The starting design is a nanobody directed at the bacterial arsenate reductase ArsC. All structures and binding outcomes described here are computed, and none comes from an experiment.

Target sequence: MRTVAPDHLDNALSAGLQQGNQGNSAPTKKLLFVCIENSNRSQMSQAFAKMMGGENVDAYSAGSKPSGIVNPKAIAAMKELGYDLSTHDSKSLEEVKAFAPFDAVVTMGCGDACPWMPAKKFVDWEIPDPKHLEPAAFNIVRDIIQGKVKQLLLEI

Starting design: QVQLVESGGGSVQAGGSLRLSCAASGSISSFYGMAWFRQAPGKGREGVAVIGGGAMYRDAVKGRFTISQDNAKNTLYLQMNSLKPEDTAMYYCAAIAEDSIFMFGELAAYADYWGQGTQVTVSS

The predicted pose of the binder on its target:
């Protein structure tokens, strides 16, 4: 039996897990978000997909050249929205390969460095690297990412 | 063991269209991916598009070129619209047989089978 899920963004992942669709629901969609370091853009993208997608989405992120850390600015920016990004890790593409195939692979302005693997959909977002931005400008990029993820979830 | 044969090349004026075909002797549905490459005189071979479910394109051709495949006919296609003189090159079909993750710029290193190429010439 399926209950009405809360529409509150701060509780999207928890509400989805607690109130998950039972029975004949649509298959869970696997999403991979990729940037270079897996420290900022792809981490925030993964977080938003978890928050908004609930049990309908398995969200992953990786870097083509992972830094090994999640940027403290990204952690602070997501904490403002009630999400603890400090629990995430900066990961390589090899570390997420075992979860393939993906329903969508989303890249963030990588050109020839964009990863390819068999997937149902490839999407490239022209999102500037916020690494060196002051917090207010960083948060503008965060909010652009939120909008992009929301739209992606409607399309898959 | 797999044979790939390209066709559909030719000469066309800028702004024109061509459709390339690549006939395969075996089942293309068993490959992890199929791709088109091009090589202009004096330049290295570069990836144009790759398909394995969804498709990925080199930036210079996005919105103008469409890669597709027909598994029943074992044929890969490249629809090329709004052609520019810069698109002049020998075009090659290729297949990726093995499960790998790689960067788009490294696509040629992961192609296991290649066709002989078909020439596309775009005049201004």
């Amino acid at each position: 039996m399926r209950t009405v899920a809360p529409d509150h963004l701060d509780n999207a992942l928890s509400a989805g897990l607690q109130q998950g669709n039972q029975g004949n629901s649509a298959p869970t969609k696997k999403l991979l978000f990729v940037c270079i370091e897996n420290s900022n853009r792809s981490q925030m993208s993964q977080a938003f997909a978890k928050m908004m997608g609930g049990e309908n989405v398995d969200a992953y992120s990786a870097g083509s050249k992972p830094s090994g850390i999640v940027n403290p600015k990204a952690i602070a920016a997501m904490k403002e929205l009630g999400y603890d990004l400090s629990t995430h890790d900066s990961k390589s593409l090899e570390e997420v390969k075992a979860f393939a195939p993906f329903d969508a692979v989303v890249t963030m302005g990588c050109g020839d460095a964009c990863p390819w693997m068999p997937a149902k959909k490839f999407v490239d977002w022209e999102i500037p690297d916020p690494k060196h931005l002051e917090p207010a400008a960083f948060n503008i990029v965060r909010d652009i990412i939120q909008g992009k993820v929301k739209q992606l979830l409607l399309e898959i | 063991q797999v044979q790939l044969v390209e066709s559909g090349g030719g000469s066309v004026q800028a702004g024109g269209s061509l459709r390339l075909s690549c006939a395969a002797s075996g089942s293309i549905s068993s490959f992890y991916g199929m791709a088109w490459f091009r090589q202009a005189p004096g330049k290295g071979r570069e990836g144009v598009a790759v398909i394995g479910g969804g498709a990925m394109y080199r930036d210079a051709v996005k919105g103008r070129f469409t890669i597709s495949q027909d598994n029943a006919k074992n044929t890969l296609y490249l629809q090329m619209n709004s052609l520019k003189p810069e698109d002049t090159a020998m075009y090659y079909c290729a297949a990726i047989a093995e499960d790998s993750i790689f960067m788009f710029g490294e696509l040629a290193a992961y192609a296991d089978y290649w066709g002989q190429g078909t020439q596309v010439t775009v005049s201004s």

The binder sits mainly on the target loop from Asp112 to Lys120, with its Val50, Met56, Ile96 and Phe102 gathered around target Trp116. Backbone hydrogen bonds join Gly52 and Gly54 of CDR2 to the target's Ala119–Lys120 segment, and Phe102, Phe104 and Gly105 of CDR3 to its Asp112–Trp116 segment. Binder Tyr32 rests on target Pro118, binder Ile101 meets target Lys97 and Met117, and framework Lys62 forms a salt bridge with target Asp124. Each step alters the reference, the best design so far.

## Step 1

As a result of Ile51Val, Gly54Ser and Arg58Asp in CDR2 and Phe104Leu in CDR3, much predicted affinity is lost. No reliable pose emerges. Gly54 and Phe104 both supply backbone hydrogen bonds in the reference, but the loss cannot be assigned to either. The starting design remains the reference.

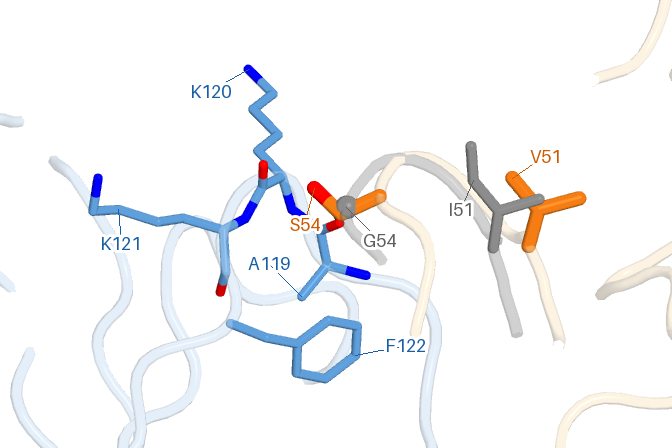
Gly54Ser and Ile51Val near target Ala119 to Phe122, with old side chains gray, new ones orange and target residues blue. Each close-up shows one of several predicted models, with close polar atoms joined by dashes; the text follows the consensus of the predictions, so the two can differ.

## Step 2

The prediction for Ile51Ser with Gly105Pro is affinity-reducing. Binder positions 104 and 105 both lose their backbone bonds to target Asp112, plausibly because proline lacks an amide hydrogen and constrains the loop. Ser51 makes no lasting contact, and a new salt bridge from binder Arg58 to Asp112 does not rescue the pair.

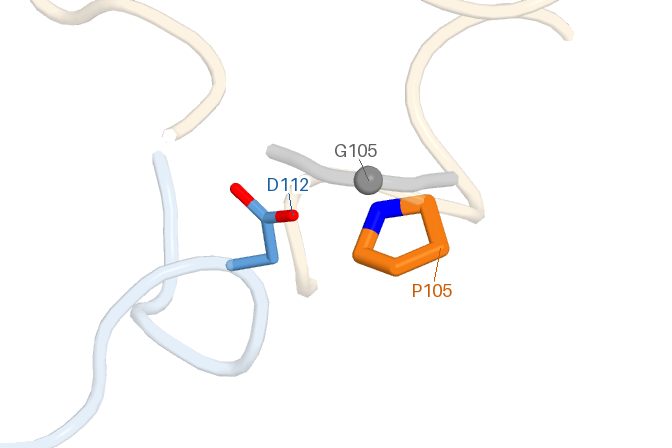
Gly105Pro beside target Asp112.

## Step 3

For Gly33Phe, Gly53Leu, Met56Gly and Ile101Thr, spread over all three CDRs, binding is expected to fall sharply. Phe33 and Leu53 add packing and Thr101 keeps its partners, but Gly56 gives up methionine's packing against target Cys114, Trp116 and Phe122. The binder shifts, breaking backbone bonds from Gly52 to target Ala119 and from Phe104 to target Asp112.

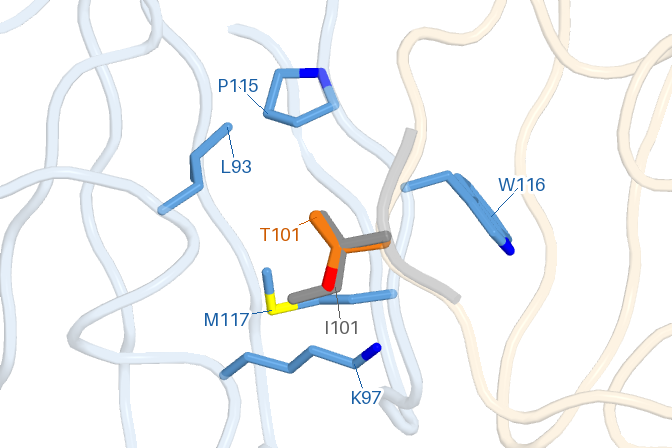
Ile101Thr near target Leu93, Lys97 and Met117.

## Step 4

Gly54Tyr and Met103Tyr result in a loss of predicted affinity. Tyr54 lies against target Trp116, Ala119 and Phe122 and bonds to the Met117 backbone, while Tyr103 reaches target Leu93. However, the backbone-to-backbone bonds of binder positions 52 and 54 disappear, suggesting that added aromatic contact is a poor exchange for them.

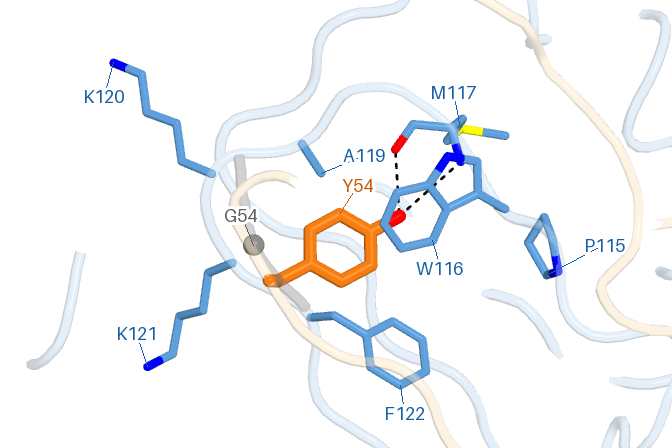
Gly54Tyr among target Trp116, Met117, Ala119 and Phe122.

## Step 5

Tyr32Asn, Ile101Lys, Phe104Trp and Gly105Ile are predicted to be strongly affinity-reducing. The variant cannot be placed with confidence. Possible causes include putting a positive charge beside target Lys97 and crowding the binder backbone where it meets target Asp112.

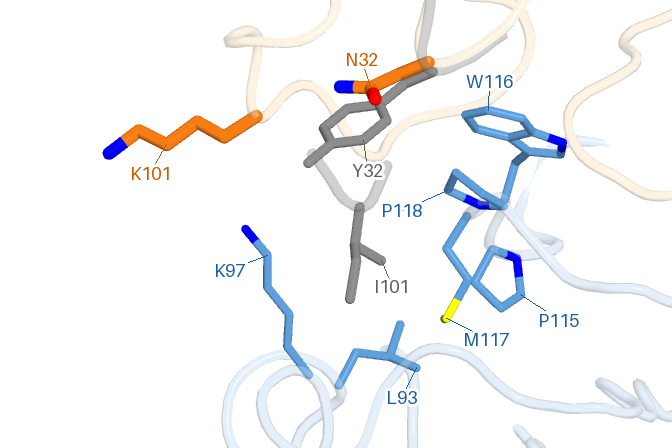
Ile101Lys and Tyr32Asn laid onto the earlier pose, near target Lys97, Met117 and Pro118.

## Step 6

For Ala97Val and Met103Pro in CDR3, the model expects binding to rise. Val97 has no steady target contact, and Pro103 lies against target Ala113 as methionine does. The new packing appears elsewhere, with binder Ile101 reaching target Pro115 and binder Leu107 reaching target Trp116, although binder Asp59 also nears the like-charged target Asp124. A better-shaped CDR3 may explain the gain, but neither substitution is tested alone. Both carry forward into the new reference.

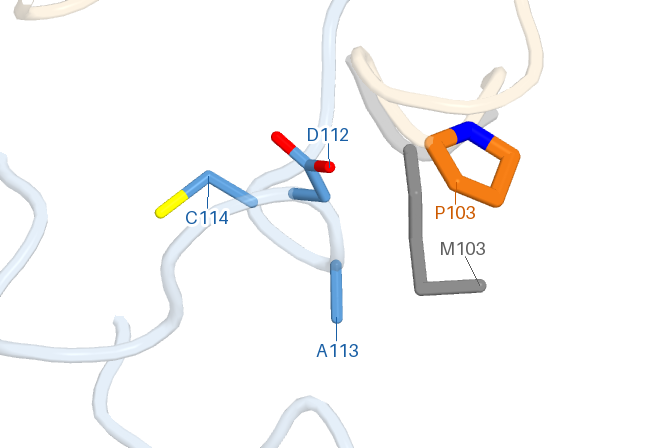
Met103Pro beside target Asp112, Ala113 and Cys114, with the old binder laid onto the new pose.

## Step 7

As a result of Tyr32Ser, Arg58Pro, Asp99Trp and Phe102Tyr, predicted affinity is gained. In CDR3, Asp99 only grazes target Lys97, whereas Trp99 spreads over target Lys97, Ala100 and Pro118. A broad indole plausibly suits these small nonpolar residues and the lysine's carbon chain. Tyr102 preserves both the packing and the backbone bond with target Trp116.

Ser32 surrenders most of tyrosine's contact with target Trp116 and Pro118, Pro58 removes the reference's salt bridge to target Asp112, and binder Ile101 stops packing against target Pro115. Trp99 is the most visible addition, but the gain belongs to the set, and all four enter the reference.

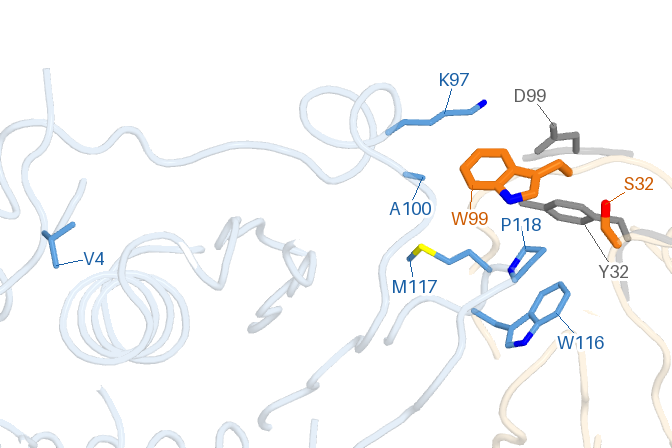
Asp99Trp and Tyr32Ser near target Lys97, Ala100, Trp116 and Pro118.

## Step 8

The computed verdict on Trp99Tyr with Ile101Leu is strongly affinity-reducing. Tyr99 contacts target Met117 and Pro118 but no longer covers Lys97 and Ala100. Leu101 keeps isoleucine's partners and adds target Pro115. The smaller ring's shorter reach is a likely cause, though leucine's different shape may also matter.

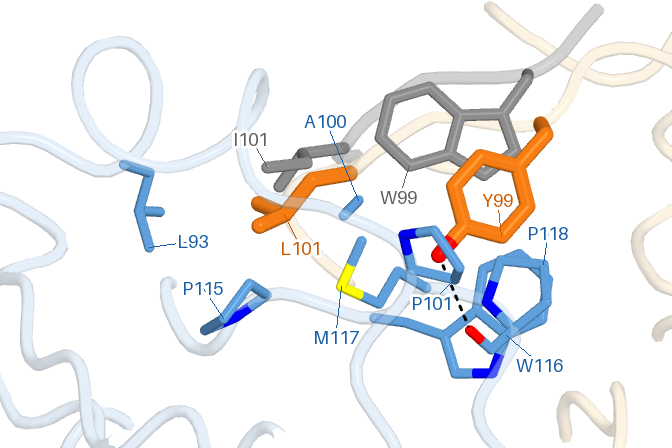
Trp99Tyr and Ile101Leu near target Leu93, Ala100, Met117 and Pro118.

## Step 9

For Ile51Tyr and Gly53Trp, binding is expected to fall steeply. Tyr51 stays marginal, while Trp53 presses against target Pro101, Pro118 and Ala119. The binder moves, losing backbone bonds from Gly52 to target Ala119 and from Gly54 to target Lys120. Bulk here seems to displace the CDR2 backbone.

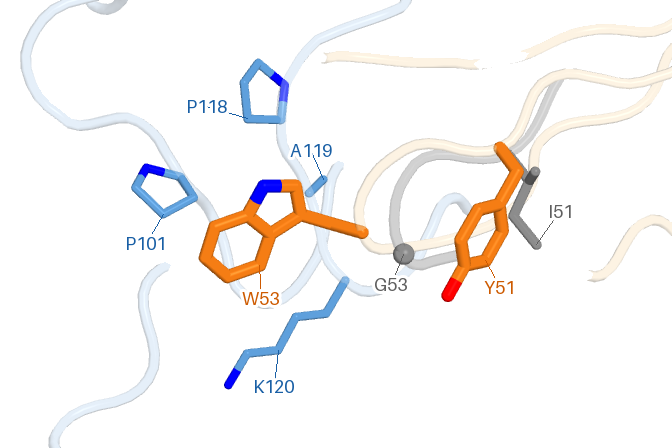
Gly53Trp and Ile51Tyr with target Pro101, Pro118, Ala119 and Lys120.

## Step 10

With Gly52Leu, Trp99Asp, Ser100Phe and Ile101Ala, much of the modelled affinity is lost. There is no dependable pose to inspect. Asp99 and Ala101 would remove much of the nonpolar surface facing the target helix at Lys97, and Leu52 may obstruct pairing with target Ala119.

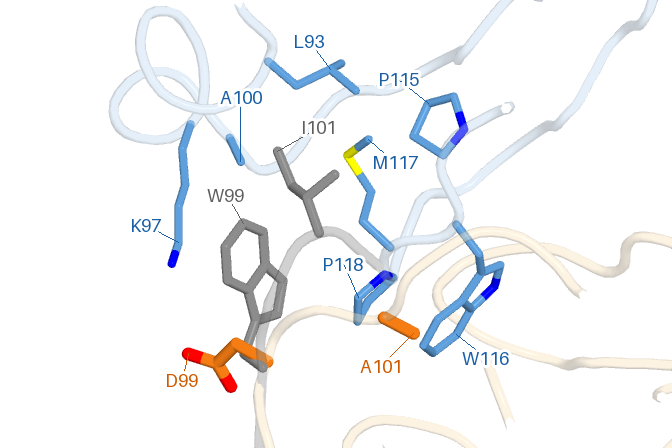
Trp99Asp and Ile101Ala laid onto the earlier pose, near target Leu93, Lys97 and Pro118.

## Step 11

Ser32Tyr, Met56Phe, Ile96Phe and Tyr102Thr are computed to be strongly affinity-reducing. The binder's placement becomes uncertain. All four positions border target Trp116 in the reference, so enlarging three and shrinking the other may spoil the fit around its ring.

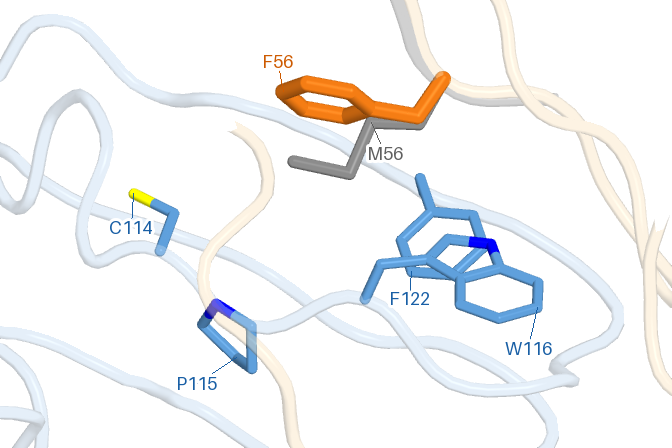
Met56Phe laid onto the earlier pose, beside target Cys114, Trp116 and Phe122.

## Step 12

For Gly52Asp and Phe104Tyr, the model expects a large fall in binding. It finds no convincing pose. In the reference, Gly52 bonds to the backbone of target Ala119 and Phe104 to that of target Asp112 and Cys114, so the hold on both ends of the loop may be disturbed.

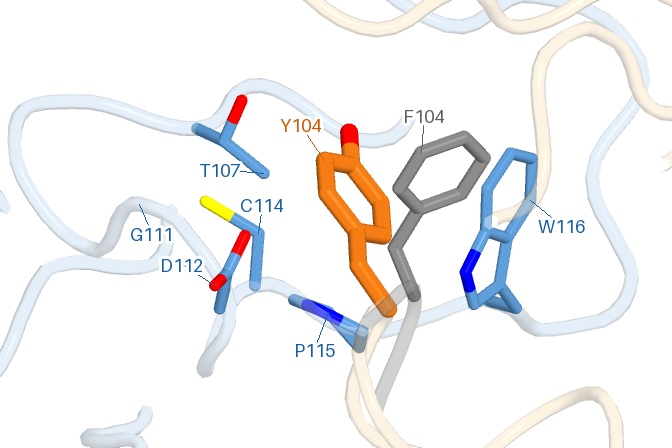
Phe104Tyr near target Asp112, Cys114 and Trp116.

## Step 13

As a result of Gly54Asp and Gly105Lys, predicted affinity drops substantially. In a shifted pose, Asp54 gains contact with target Lys121 and Phe122 but loses the backbone bond to Lys120. Lys105 lies against target Asp112, yet binder positions 104 and 105 both lose their backbone bonds to it. An opposite charge apparently cannot make up the difference.

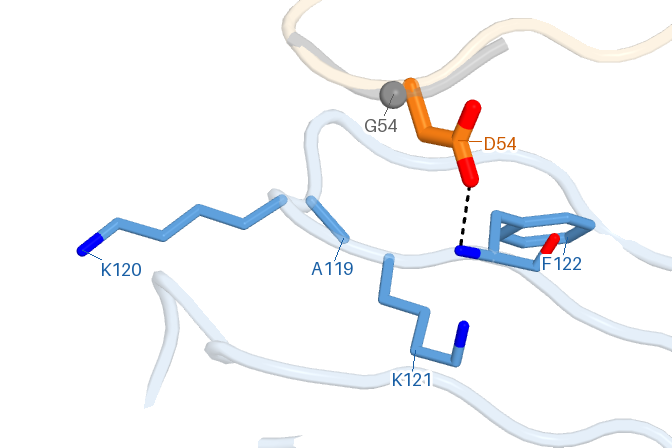
Gly54Asp beside target Ala119 to Phe122.

## Step 14

The prediction for Trp99Glu with Pro103Val is strongly affinity-reducing. Glu99 retains only target Pro118 and forms no salt bridge with target Lys97. Val103 packs against target Ala113, but backbone bonds from binder Gly54 to target Lys120 and from binder Phe104 to target Asp112 vanish. Reduced packing and a looser CDR3 could both contribute.

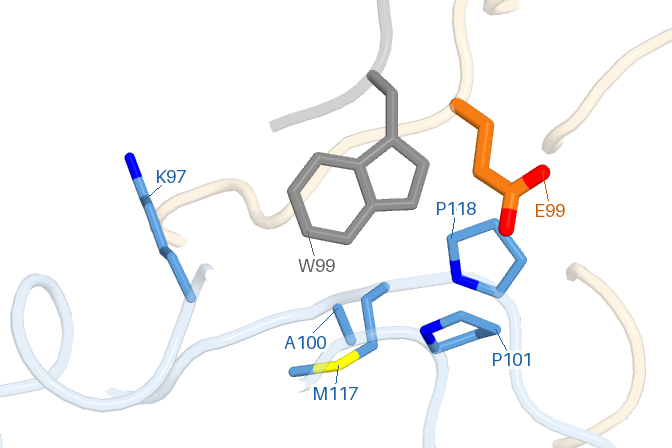
Trp99Glu near target Lys97, Ala100 and Pro118.

## Step 15

For Gly33Ser, Gly53Asn, Gly54Ser and Tyr102Leu, binding is expected to fall markedly. Ser33 and Ser54 hydrogen-bond to target Trp116 and Ala119 respectively, but the binder moves and CDR2 loses its backbone-to-backbone pairing. Leu102 keeps the backbone bond to Trp116 without the packing that an aromatic ring provides.

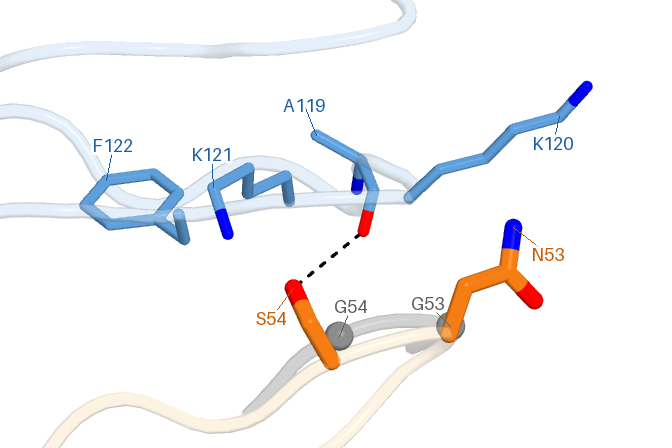
Gly54Ser and Gly53Asn beside target Ala119 to Phe122.

## Step 16

Ile51Val and Ile96Tyr bring a large loss of predicted affinity. Val51 still brushes target Trp116, and Tyr96 still packs against it. Binder Ile101 leaves target Leu93, and binder Asp59 approaches the like-charged target Glu126, but these modest changes do not explain the size of the loss.

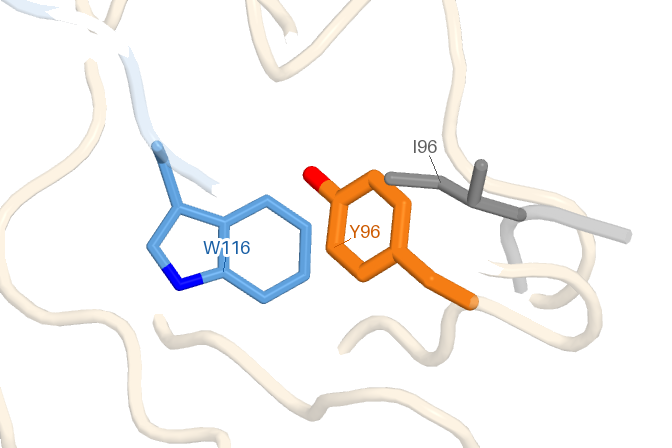
Ile96Tyr beside target Trp116.

## Step 17

Gly52Asn, Met56Pro, Trp99Asp and Tyr102Phe are modelled as strongly affinity-reducing. No trustworthy pose results. Phe102 fits target Trp116 in earlier designs, so suspicion falls on the altered CDR2 backbone and the missing packing from Met56 and Trp99.

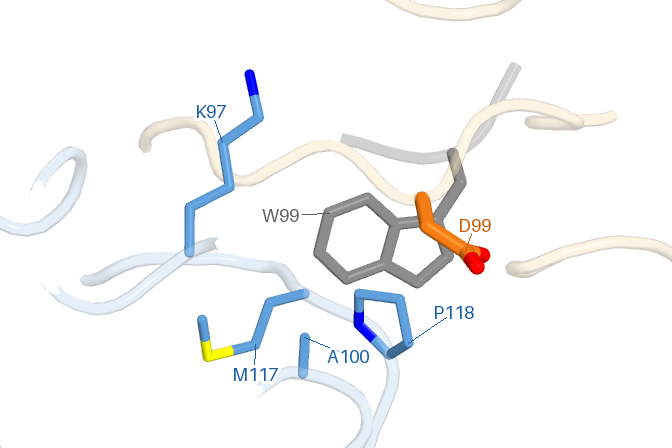
Trp99Asp near target Lys97, Ala100, Met117 and Pro118.

## What the predictions favor

The best design is the reference from step 7, predicted to bind far better than the start, with a confidently modelled interface. It carries Tyr32Ser, Arg58Pro, Ala97Val, Asp99Trp, Phe102Tyr and Met103Pro.

Final design: QVQLVESGGGSVQAGGSLRLSCAASGSISSFSGMAWFRQAPGKGREGVAVIGGGAMYPDAVKGRFTISQDNAKNTLYLQMNSLKPEDTAMYYCAAIVEWSIYPFGELAAYADYWGQGTQVTVSS

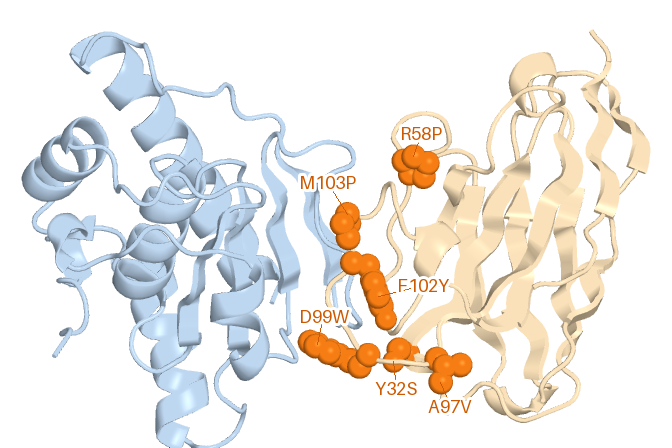
The final complex, with the target pale blue, the binder pale orange and side chains that differ from the start as orange spheres.

The predictions favor backbone pairing with both ends of the target's Asp112–Lys120 loop, through binder Gly52, Gly54, Phe104 and Gly105. Around target Trp116, they favor nonpolar, nonaromatic side chains at binder positions 50, 56, 96 and 107, and an aromatic ring at 102. Binder Trp99 and Ile101 extend the packing to the target helix at Lys97, while Val97 and Pro103 may help shape CDR3.

Because substitutions always come in groups, advice on single positions is an inference. The predictions disfavor replacing the binder's glycines at 52, 53, 54 or 105, shrinking Trp99, putting aromatic bulk at 96 or removing the ring at 102. Above all, they disfavor side-chain contacts gained at the expense of backbone pairing.